Tuning an antibody against an AlpA family phage regulatory protein

The target is an AlpA family phage regulatory protein from Pseudomonadaceae: MTDLSIHRAKGAVEVRLVRIQELLDLTGLSRSSAHRLMKSDATFPKPVKLSDSKARNAPVAFVLSEVQAWIQGRIEAREEGR

The starting antibody Fv, numbered sequentially along each chain, is: VH: EVKLLESGPGLVQPSQTLSLTCTVSGFLLTIFGVSWVRQPPGKGLEWIAAIQYDGGKEYNSALKSRLSINRDTSKSQVFLKMNSLQTEDTAIYFCTRGRPRFGLDYWGPGTMVTVSS VL: DIQMTQSPPSLSASLGDKVTITCQASQDVGKELAWYQQKPGKAPRQLIRYASSRRLGTPSRFSGSGSGRDFSFSISNVASEDIASYYCLQHKSLMTFGAGTKLEIK

Predicted starting complex, target first:
């Protein structure tokens, strides 16, 4: 369990980052589907660079609450489409 | 089901402080932010304040000195205070859910606030 | 702060017309712009987000386009249920609504 929490002083809120594998576990997506969605779906969580490196394989993470919001958005879309 | 519901005093006098509460359900305040938007009768929409999922607070620059936004995530409530009310603050006040990069996607029905002597 | 200039302030259209509303931002907002419909006595409803992406449930006759500073919203085949006020919202830096456009059917 890797918790990349970022502490902001306002409102005692805990911001957590997750790596791609945790994103896949939470969403049920394949790695290739997630990468495709990162490029094609404006609603998909935007990666956060974990270093200042400009390398193509530089480490990235995702804000957990953005992943959860995307999941909830998919559930809400199902309700709207029924 | 996503719902937001505003509650407030209805009628207030000039110079008093407005206190509004937004009660939400169907989502967590730690995942989505909430904004307040007002609309004077017959006029357009004006965004006034937000509290984001991370607790970050943002205020309309023209109103910032009179505003305070807070929340209680365990009660699913967001609170707005506006000091030194004037008749120009008469408006319908809406709370609305914010989502990163996608604006304000779910709205409460609004509550009317009349500022009058 | 970012100002939004929305045009026109009002429109009168016949059923079946195509109408277009524009918003111009004073600064680059990328695609962080949404469009809202508000019927009299009701809360606003988001129709379009991210400049051009319709919400599920938004009829396909509603469309949005643009990026940066110039944005358009169109209604093709205007119907009587489209009588409403329409607003753009930038949310890149704080949030700013356009002044609104009132659509009437003649």
């Amino acid at each position: 369990m890797t918790d990349l929490s970022i502490h902001r002083a306002k409102g005692a809120v805990e911001v957590r980052l997750v790596r791609i594998q945790e994103l896949l576990d939470l969403t049920g997506l394949s790695r290739s589907s997630a990468h495709r969605l990162m490029k094609s779906d404006a609603t998909f969580p935007k990666p956060v660079k974990l270093s200042d490196s400009k390398a193509r394989n530089a480490p990235v993470a995702f804000v957990l609450s953005e992943v959860q919001a995307w999941i909830q958005g998919r559930i809400e879309a199902r309700e709207e489409g029924r | 089901e996503v719902k937001l519901l505003e509650s407030g005093p209805g009628l207030v006098q000039p110079s008093q402080t407005l206190s509004l509460t937004c009660t939400v359900s169907g989502f967590l305040l730690t995942i989505f932010g909430v904004s307040w938007v007002r609309q004077p009768p017959g006029k357009g929409l004006e965004w006034i304040a937000a509290i984001q999922y991370d607790g970050g607070k943002e205020y309309n620059s023209a109103l910032k000195s009179r505003l305070s936004i807070n929340r209680d995530t365990s009660k699913s409530q967001v609170f707005l205070k506006m000091n030194s009310l004037q008749t120009e603050d008469t408006a319908i006040y809406f709370c609305t859910r914010g989502r990163p990069r996608f604006g304000l996607d779910y709205w409460g029905p609004g509550t009317m606030v009349t500022v009058s002597s | 702060d970012i100002q939004m200039t929305q045009s026109p302030p009002s429109l009168s259209a016949s059923l079946g017309d195509k109408v277009t509303i524009t918003c111009q931002a004073s600064q680059d907002v990328g695609k962080e712009l949404a469009w809202y419909q508000q019927k009299p006595g009701k809360a606003p409803r988001q129709l379009i987000r991210y400049a051009s992406s319709r919400r599920l449930g938004t009829p396909s006759r509603f469309s949005g386009s643009g990026s940066g500073r110039d944005f358009s919203f169109s209604i093709s085949n205007v119907a009587s249920e489209d009588i409403a006020s329409y607003y753009c919202l930038q949310h890149k830096s704080l949030m700013t609504f356009g002044a609104g456009t009132k659509l009437e059917i003649k």

All structures and effects on binding here are computed predictions, not laboratory measurements.

Q: VH Tyr53 rests on target Val63 and Ser65, while VH Pro100 grazes target Glu66. What do p.Tyr53Leu and p.Pro100Glu do together?

A: Predicted binding is about the same, so the start remains the running best. Leu53 barely reaches Ser65, Glu100 sits near the like charge of Glu66, and the pose shifts, costing VL two contacts. These apparent drawbacks do not explain the even result.

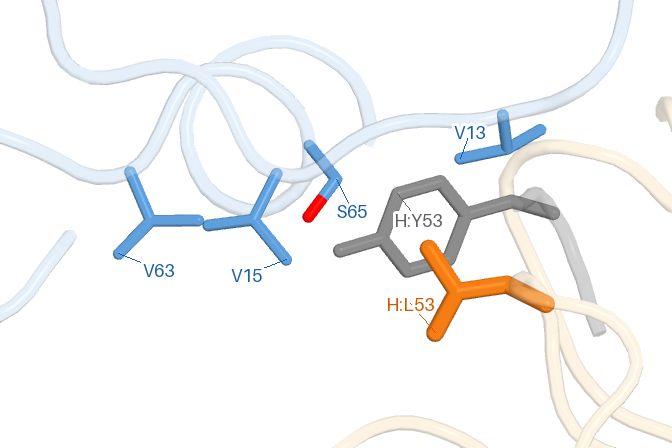
VH p.Tyr53Leu near target Val63 and Ser65, with the old side chain gray, the new one orange and target residues blue. Each close-up shows one of several predicted models, with close polar atoms joined by dashes; the description keeps to bonds found in a majority of the models.

Q: VH Tyr106 lies against target Glu76 and hydrogen bonds to Glu80. What if p.Tyr106Arg joins p.Tyr53Phe, at the VH position beside target Val63 and Ser65?

A: The pair is expected to enhance affinity and becomes the running best. Phe53 meets target Val15 and Ser65. Arg106 forms salt bridges with both glutamates, while VL Arg55 loses its bridge to Glu80. Hydrophobic packing and charge pairing could each contribute.

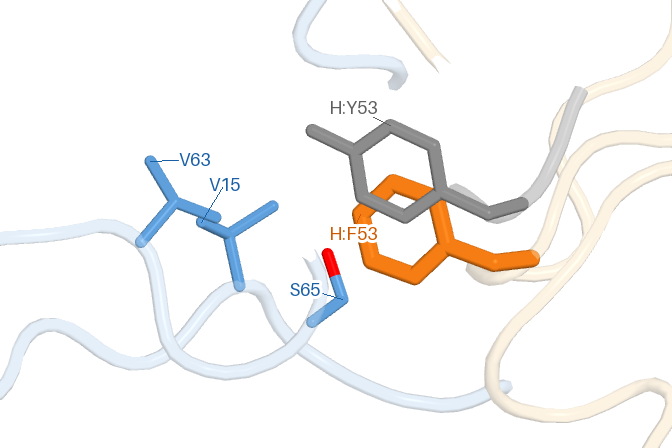
VH p.Tyr53Phe with target Val15, Val63 and Ser65.

Q: VH Phe32 covers target Ala69 and Gln72, and VH Gly55 has no steady contact. How do p.Phe32Asn and p.Gly55Asp fare?

A: Predicted binding is far weaker, and both are dropped. The model cannot place the antibody reliably. Losing a ring against the target helix is a plausible cause, though replacing a flexible glycine could also strain its loop.

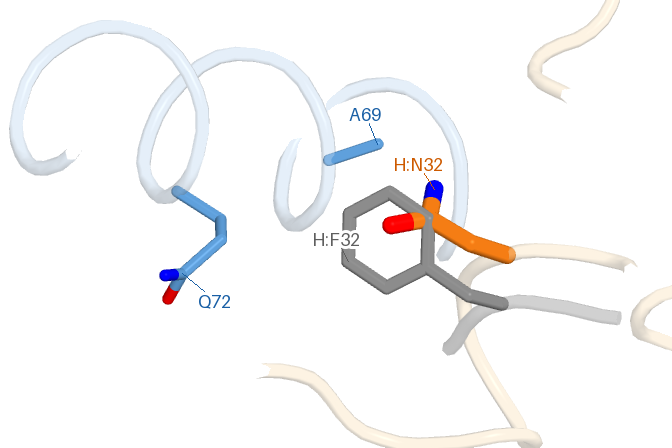
VH p.Phe32Asn with target Ala69 and Gln72.

Q: VH Arg99 leans on target Ala69. What comes of p.Arg99Tyr?

A: The two designs are about level by the score, and Arg99 stays. The tyrosine only brushes target Thr43, Ala69, Trp70 and Gly73, while VH Pro100 picks up Ala69. One modest contact seems to replace another.

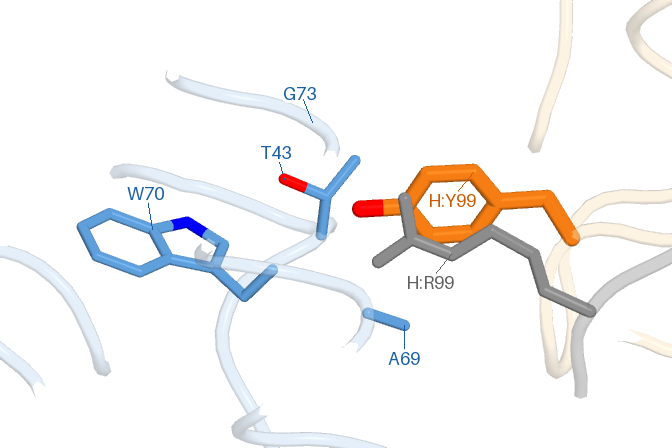
VH p.Arg99Tyr with target Thr43, Ala69, Trp70 and Gly73.

Q: VH Asp54 skims target Val13 and Val15. Does p.Asp54Tyr make a difference?

A: Expected affinity hardly moves, so the running best stands. Tyr54 packs against Val15 and makes a backbone-to-backbone hydrogen bond with Val13, and VH Arg71 bonds to the backbone of target Gly11. Extra contacts evidently need not bring a predicted gain.

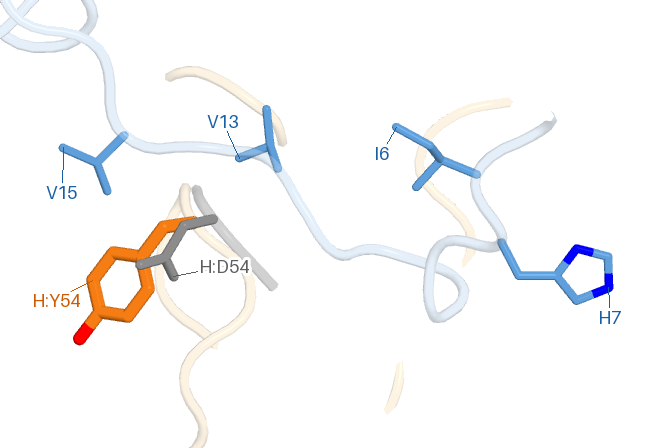
VH p.Asp54Tyr with target Val13 and Val15.

Q: VH Phe53 sits on target Val15 and Ser65, and VL Leu56 on target Ala77. What follows from VH p.Phe53Leu with VL p.Leu56Pro?

A: This design is inferior by the score and is set aside. Leu53 only grazes target Val13 and Ser65. Pro56 keeps the Ala77 contact, and VL Arg55 regains Glu80. Thinner packing at VH 53 may matter, but leucine was tolerated in step 1, so the proline may contribute.

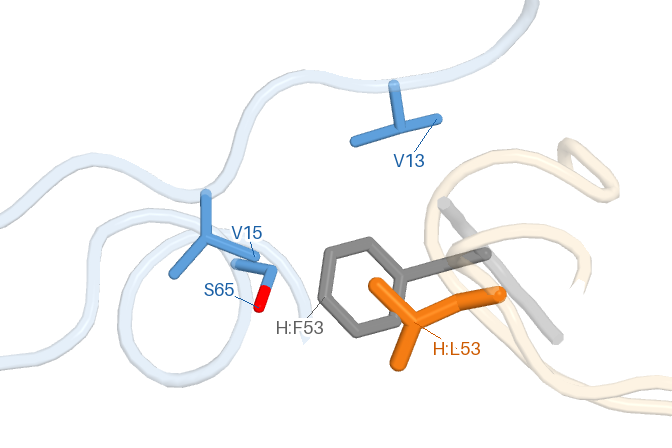
VH p.Phe53Leu with target Val13, Val15 and Ser65.

Q: VH Phe102 contacts target Ala42 and Thr43. How does p.Phe102Leu do alongside VL p.Leu56Trp, at the position touching target Ala77?

A: Predicted binding is much stronger, making this the running best. Leu102 holds on to Thr43, Trp56 spreads over target Glu80 and Gly81, and VL Arg55 bridges to Glu80 again. The broad indole may cover the end of the helix better, although neither substitution is tested alone.

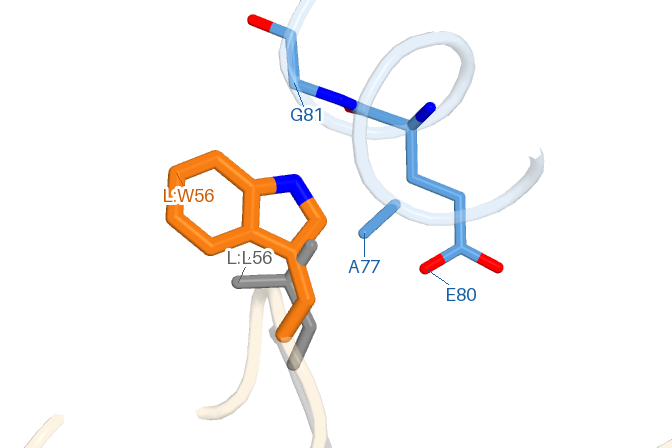
VL p.Leu56Trp with target Ala77, Glu80 and Gly81.

Q: VH Arg99 now hydrogen bonds to the backbone of target Thr43 as well as touching Ala69. What does p.Arg99Tyr do in this setting?

A: Here it is expected to enhance affinity, and it is carried forward. Tyr99 keeps both interactions and adds packing on Thr43, while VH Pro100 settles against target Glu66 and Ala69. VL Trp56 moves from target Glu80 to Arg82, VL Arg55 loses its salt bridge, and VH Arg101 loses a bond to the target Ala42 backbone. The contrast with step 4 suggests that the intervening substitutions let the ring seat better.

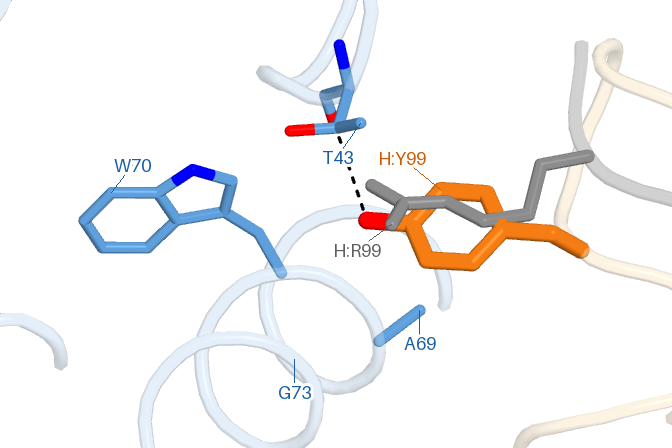
VH p.Arg99Tyr with target Thr43, Ala69, Trp70 and Gly73.

Q: VH Arg106 pairs with target Glu76 and Glu80. What is the effect of p.Arg106His?

A: Predicted binding is essentially unchanged, and the arginine is retained. His106 makes only a glancing contact with Glu76. The salt bridges therefore look dispensable here, perhaps because water competes well for surface charges.

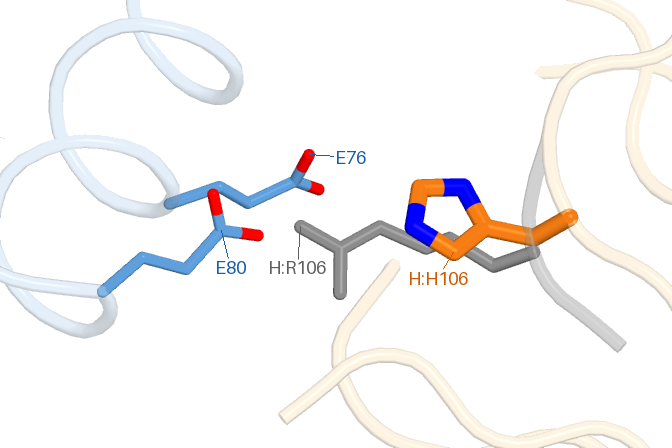
VH p.Arg106His with target Glu76 and Glu80.

Q: VH Glu58 has no regular target partner, and VH Pro100 nestles against target Glu66 and Ala69. What about p.Glu58Trp with p.Pro100Tyr?

A: Together they are expected to reduce affinity, so neither is kept. Trp58 also finds no steady partner, and Tyr100 retains only Glu66. VH Tyr99 loses its hold on target Thr43, and VH Arg101 approaches the like charge of target Lys46. In this background, the proline may help arrange its neighbors.

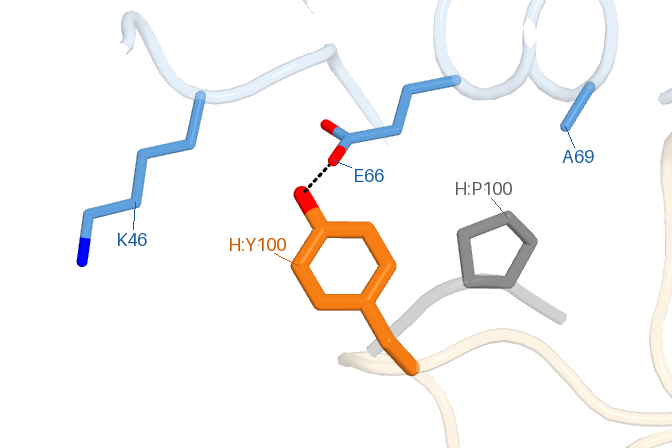
VH p.Pro100Tyr with target Lys46, Glu66 and Ala69.

Q: VH Leu104, in CDR-H3, has no lasting contact with the target. Does p.Leu104Pro matter?

A: The variant is superior by the score and takes over as the running best. Pro104 has no steady contact either, so contacts do not explain the gain. Proline restricts the backbone and may favor the loop's bound shape.

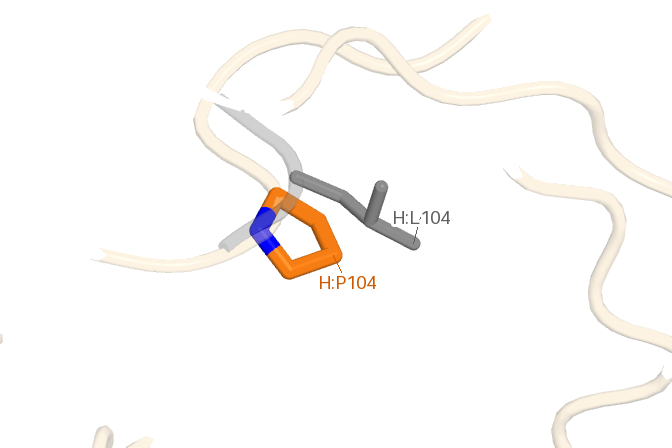
VH p.Leu104Pro, with no target residue close enough to draw.

Q: VH Tyr99 bonds to the backbones of target Thr43 and Trp70 and packs on Thr43 and Ala69. VH Arg101 bonds to the target Phe44 backbone, lies along Lys46 and pairs with Glu66. Where do p.Tyr99Leu and p.Arg101Lys lead?

A: Predicted binding is much weaker, and the pair is discarded. No dependable pose emerges. Leucine has no side-chain hydrogen bonding group, and lysine keeps the charge but lacks arginine's branched set of donors. Either loss could unsettle the loop.

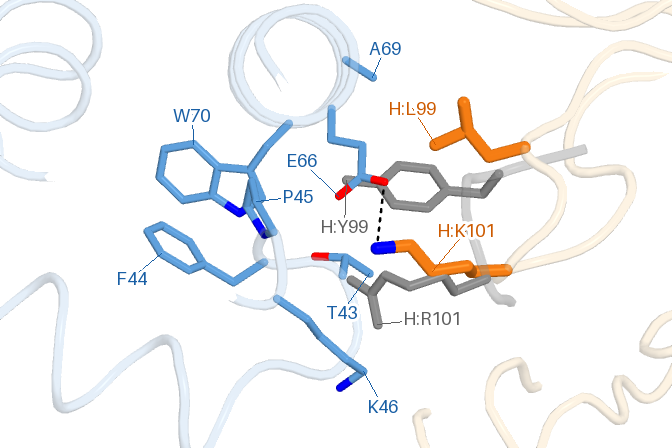
VH p.Tyr99Leu and p.Arg101Lys with target Thr43, Phe44, Lys46, Glu66, Ala69 and Trp70.

Q: VH Ile31 rests on target Gln68 and Ala69, and VH Tyr99 spans target Thr43, Ala69 and Trp70. What happens with p.Ile31Phe and p.Tyr99Asn?

A: The result is far inferior by the score, leaving the running best in place. The binding pose is too uncertain to read. Asparagine may be too short to span the tyrosine's partners, and phenylalanine may crowd the helix.

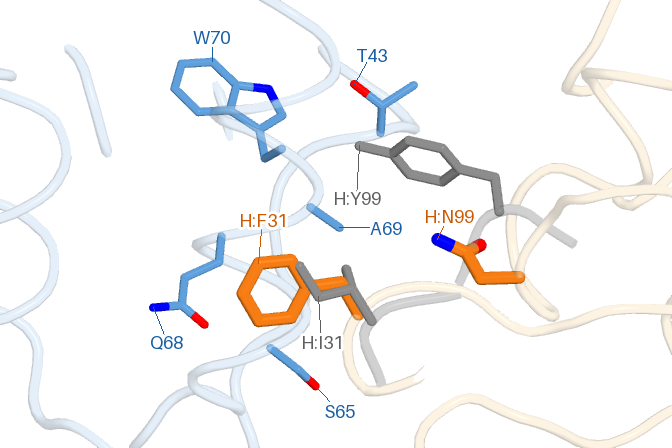
VH p.Ile31Phe and p.Tyr99Asn with target Thr43, Gln68, Ala69 and Trp70.

Q: With VH Ile31 on target Gln68 and Ala69, and VH Phe53 on target Val15 and Ser65, how do p.Ile31Trp and p.Phe53Tyr compare?

A: They are expected to reduce affinity sharply and are not adopted. Trp31 extends its packing to target Ser65 and Gln72 and hydrogen bonds to Gln68. Tyr53 trades Val15 for Val63 and bonds to Glu66. However, VH Tyr99 loses its bond to target Thr43, and VH Pro100 leaves Ala69. The added bulk may displace CDR-H3.

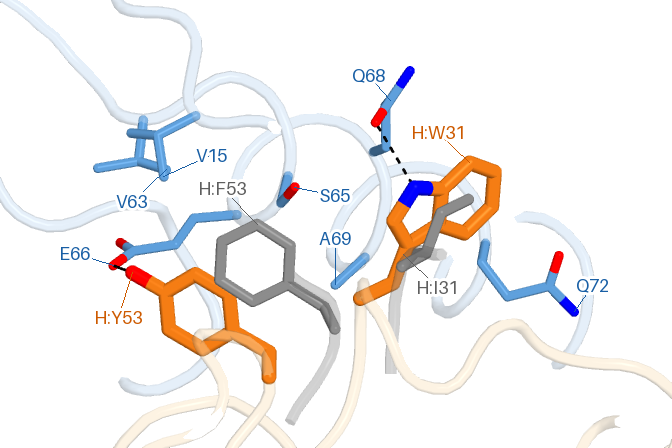
VH p.Ile31Trp and p.Phe53Tyr with target Val15, Val63, Ser65, Glu66, Gln68, Ala69 and Gln72.

Q: The backbone of VH Gly26 hydrogen bonds to target Gln72. What does p.Gly26Asp change?

A: No real difference in affinity is predicted, and glycine stays. Asp26 makes the same bond, which presumably needs no particular side chain.

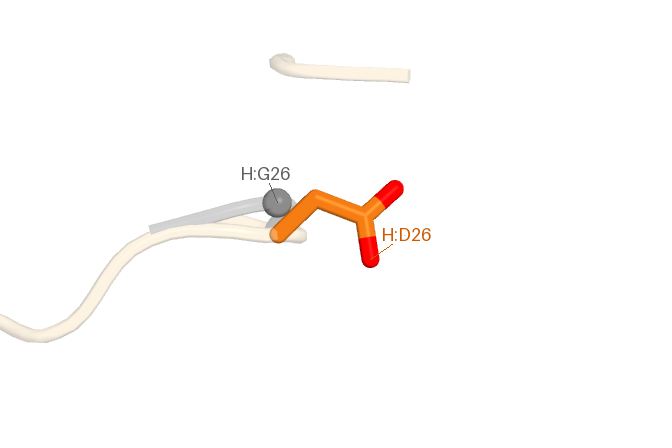
VH p.Gly26Asp, with no target residue close enough to draw.

Q: VH Phe53 meets target Val15 and Ser65, and VH Leu102 meets target Ala42 and Thr43. How do p.Phe53Asp and p.Leu102Asn perform?

A: Predicted binding is far weaker, so both are left out. Asp53 hydrogen bonds to Ser65 but abandons Val15, Asn102 scarcely reaches Ala42, and VH Tyr99 loses its Thr43 bond. VL Arg49 gains target Thr43 and VL Trp56 gains Ala77, but these apparently cannot offset turning two hydrophobic side chains polar.

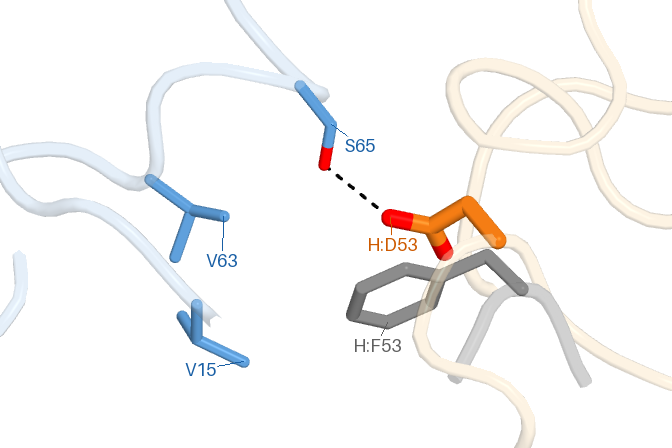
VH p.Phe53Asp with target Val15, Val63 and Ser65.

The best design overall comes from step 11, with a confidently modelled interface and much stronger predicted binding than the start. It carries VH p.Tyr53Phe, p.Arg99Tyr, p.Phe102Leu, p.Leu104Pro and p.Tyr106Arg, plus VL p.Leu56Trp.

Its sequence is: VH: EVKLLESGPGLVQPSQTLSLTCTVSGFLLTIFGVSWVRQPPGKGLEWIAAIQFDGGKEYNSALKSRLSINRDTSKSQVFLKMNSLQTEDTAIYFCTRGYPRLGPDRWGPGTMVTVSS VL: DIQMTQSPPSLSASLGDKVTITCQASQDVGKELAWYQQKPGKAPRQLIRYASSRRWGTPSRFSGSGSGRDFSFSISNVASEDIASYYCLQHKSLMTFGAGTKLEIK

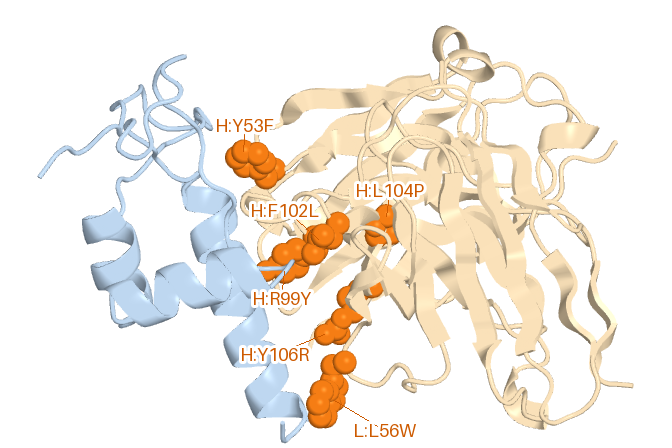
The whole final complex, with the target pale blue, the binder pale orange and side chains that differ from the start as orange spheres.

The predictions favor a binder that grips both the target helix running from Ser65 to Glu80 and the loop from Ala42 to Lys46. VH Ile31 and Phe32 supply hydrophobic cover around target Ala69, and VH Phe53 covers target Val15 and Ser65. VH Tyr99 and Arg101 link loop and helix with long side chains that hydrogen bond to the target backbone, flanked by Pro100 and a nonpolar Leu102. Proline is favored at VH 104, and tryptophan at VL 56 belongs to the most beneficial pair. Target Glu76 and Glu80 pair with VH arginines, though histidine does about as well at 106.

The predictions disfavor large aromatics at VH 31, small polar residues at VH 32, 53 and 102, and shorter side chains at VH 99 and 101. Each warning comes from paired substitutions, so individual blame is uncertain. Added contacts appear to be a poor trade when they loosen the hold of VH Tyr99 on target Thr43.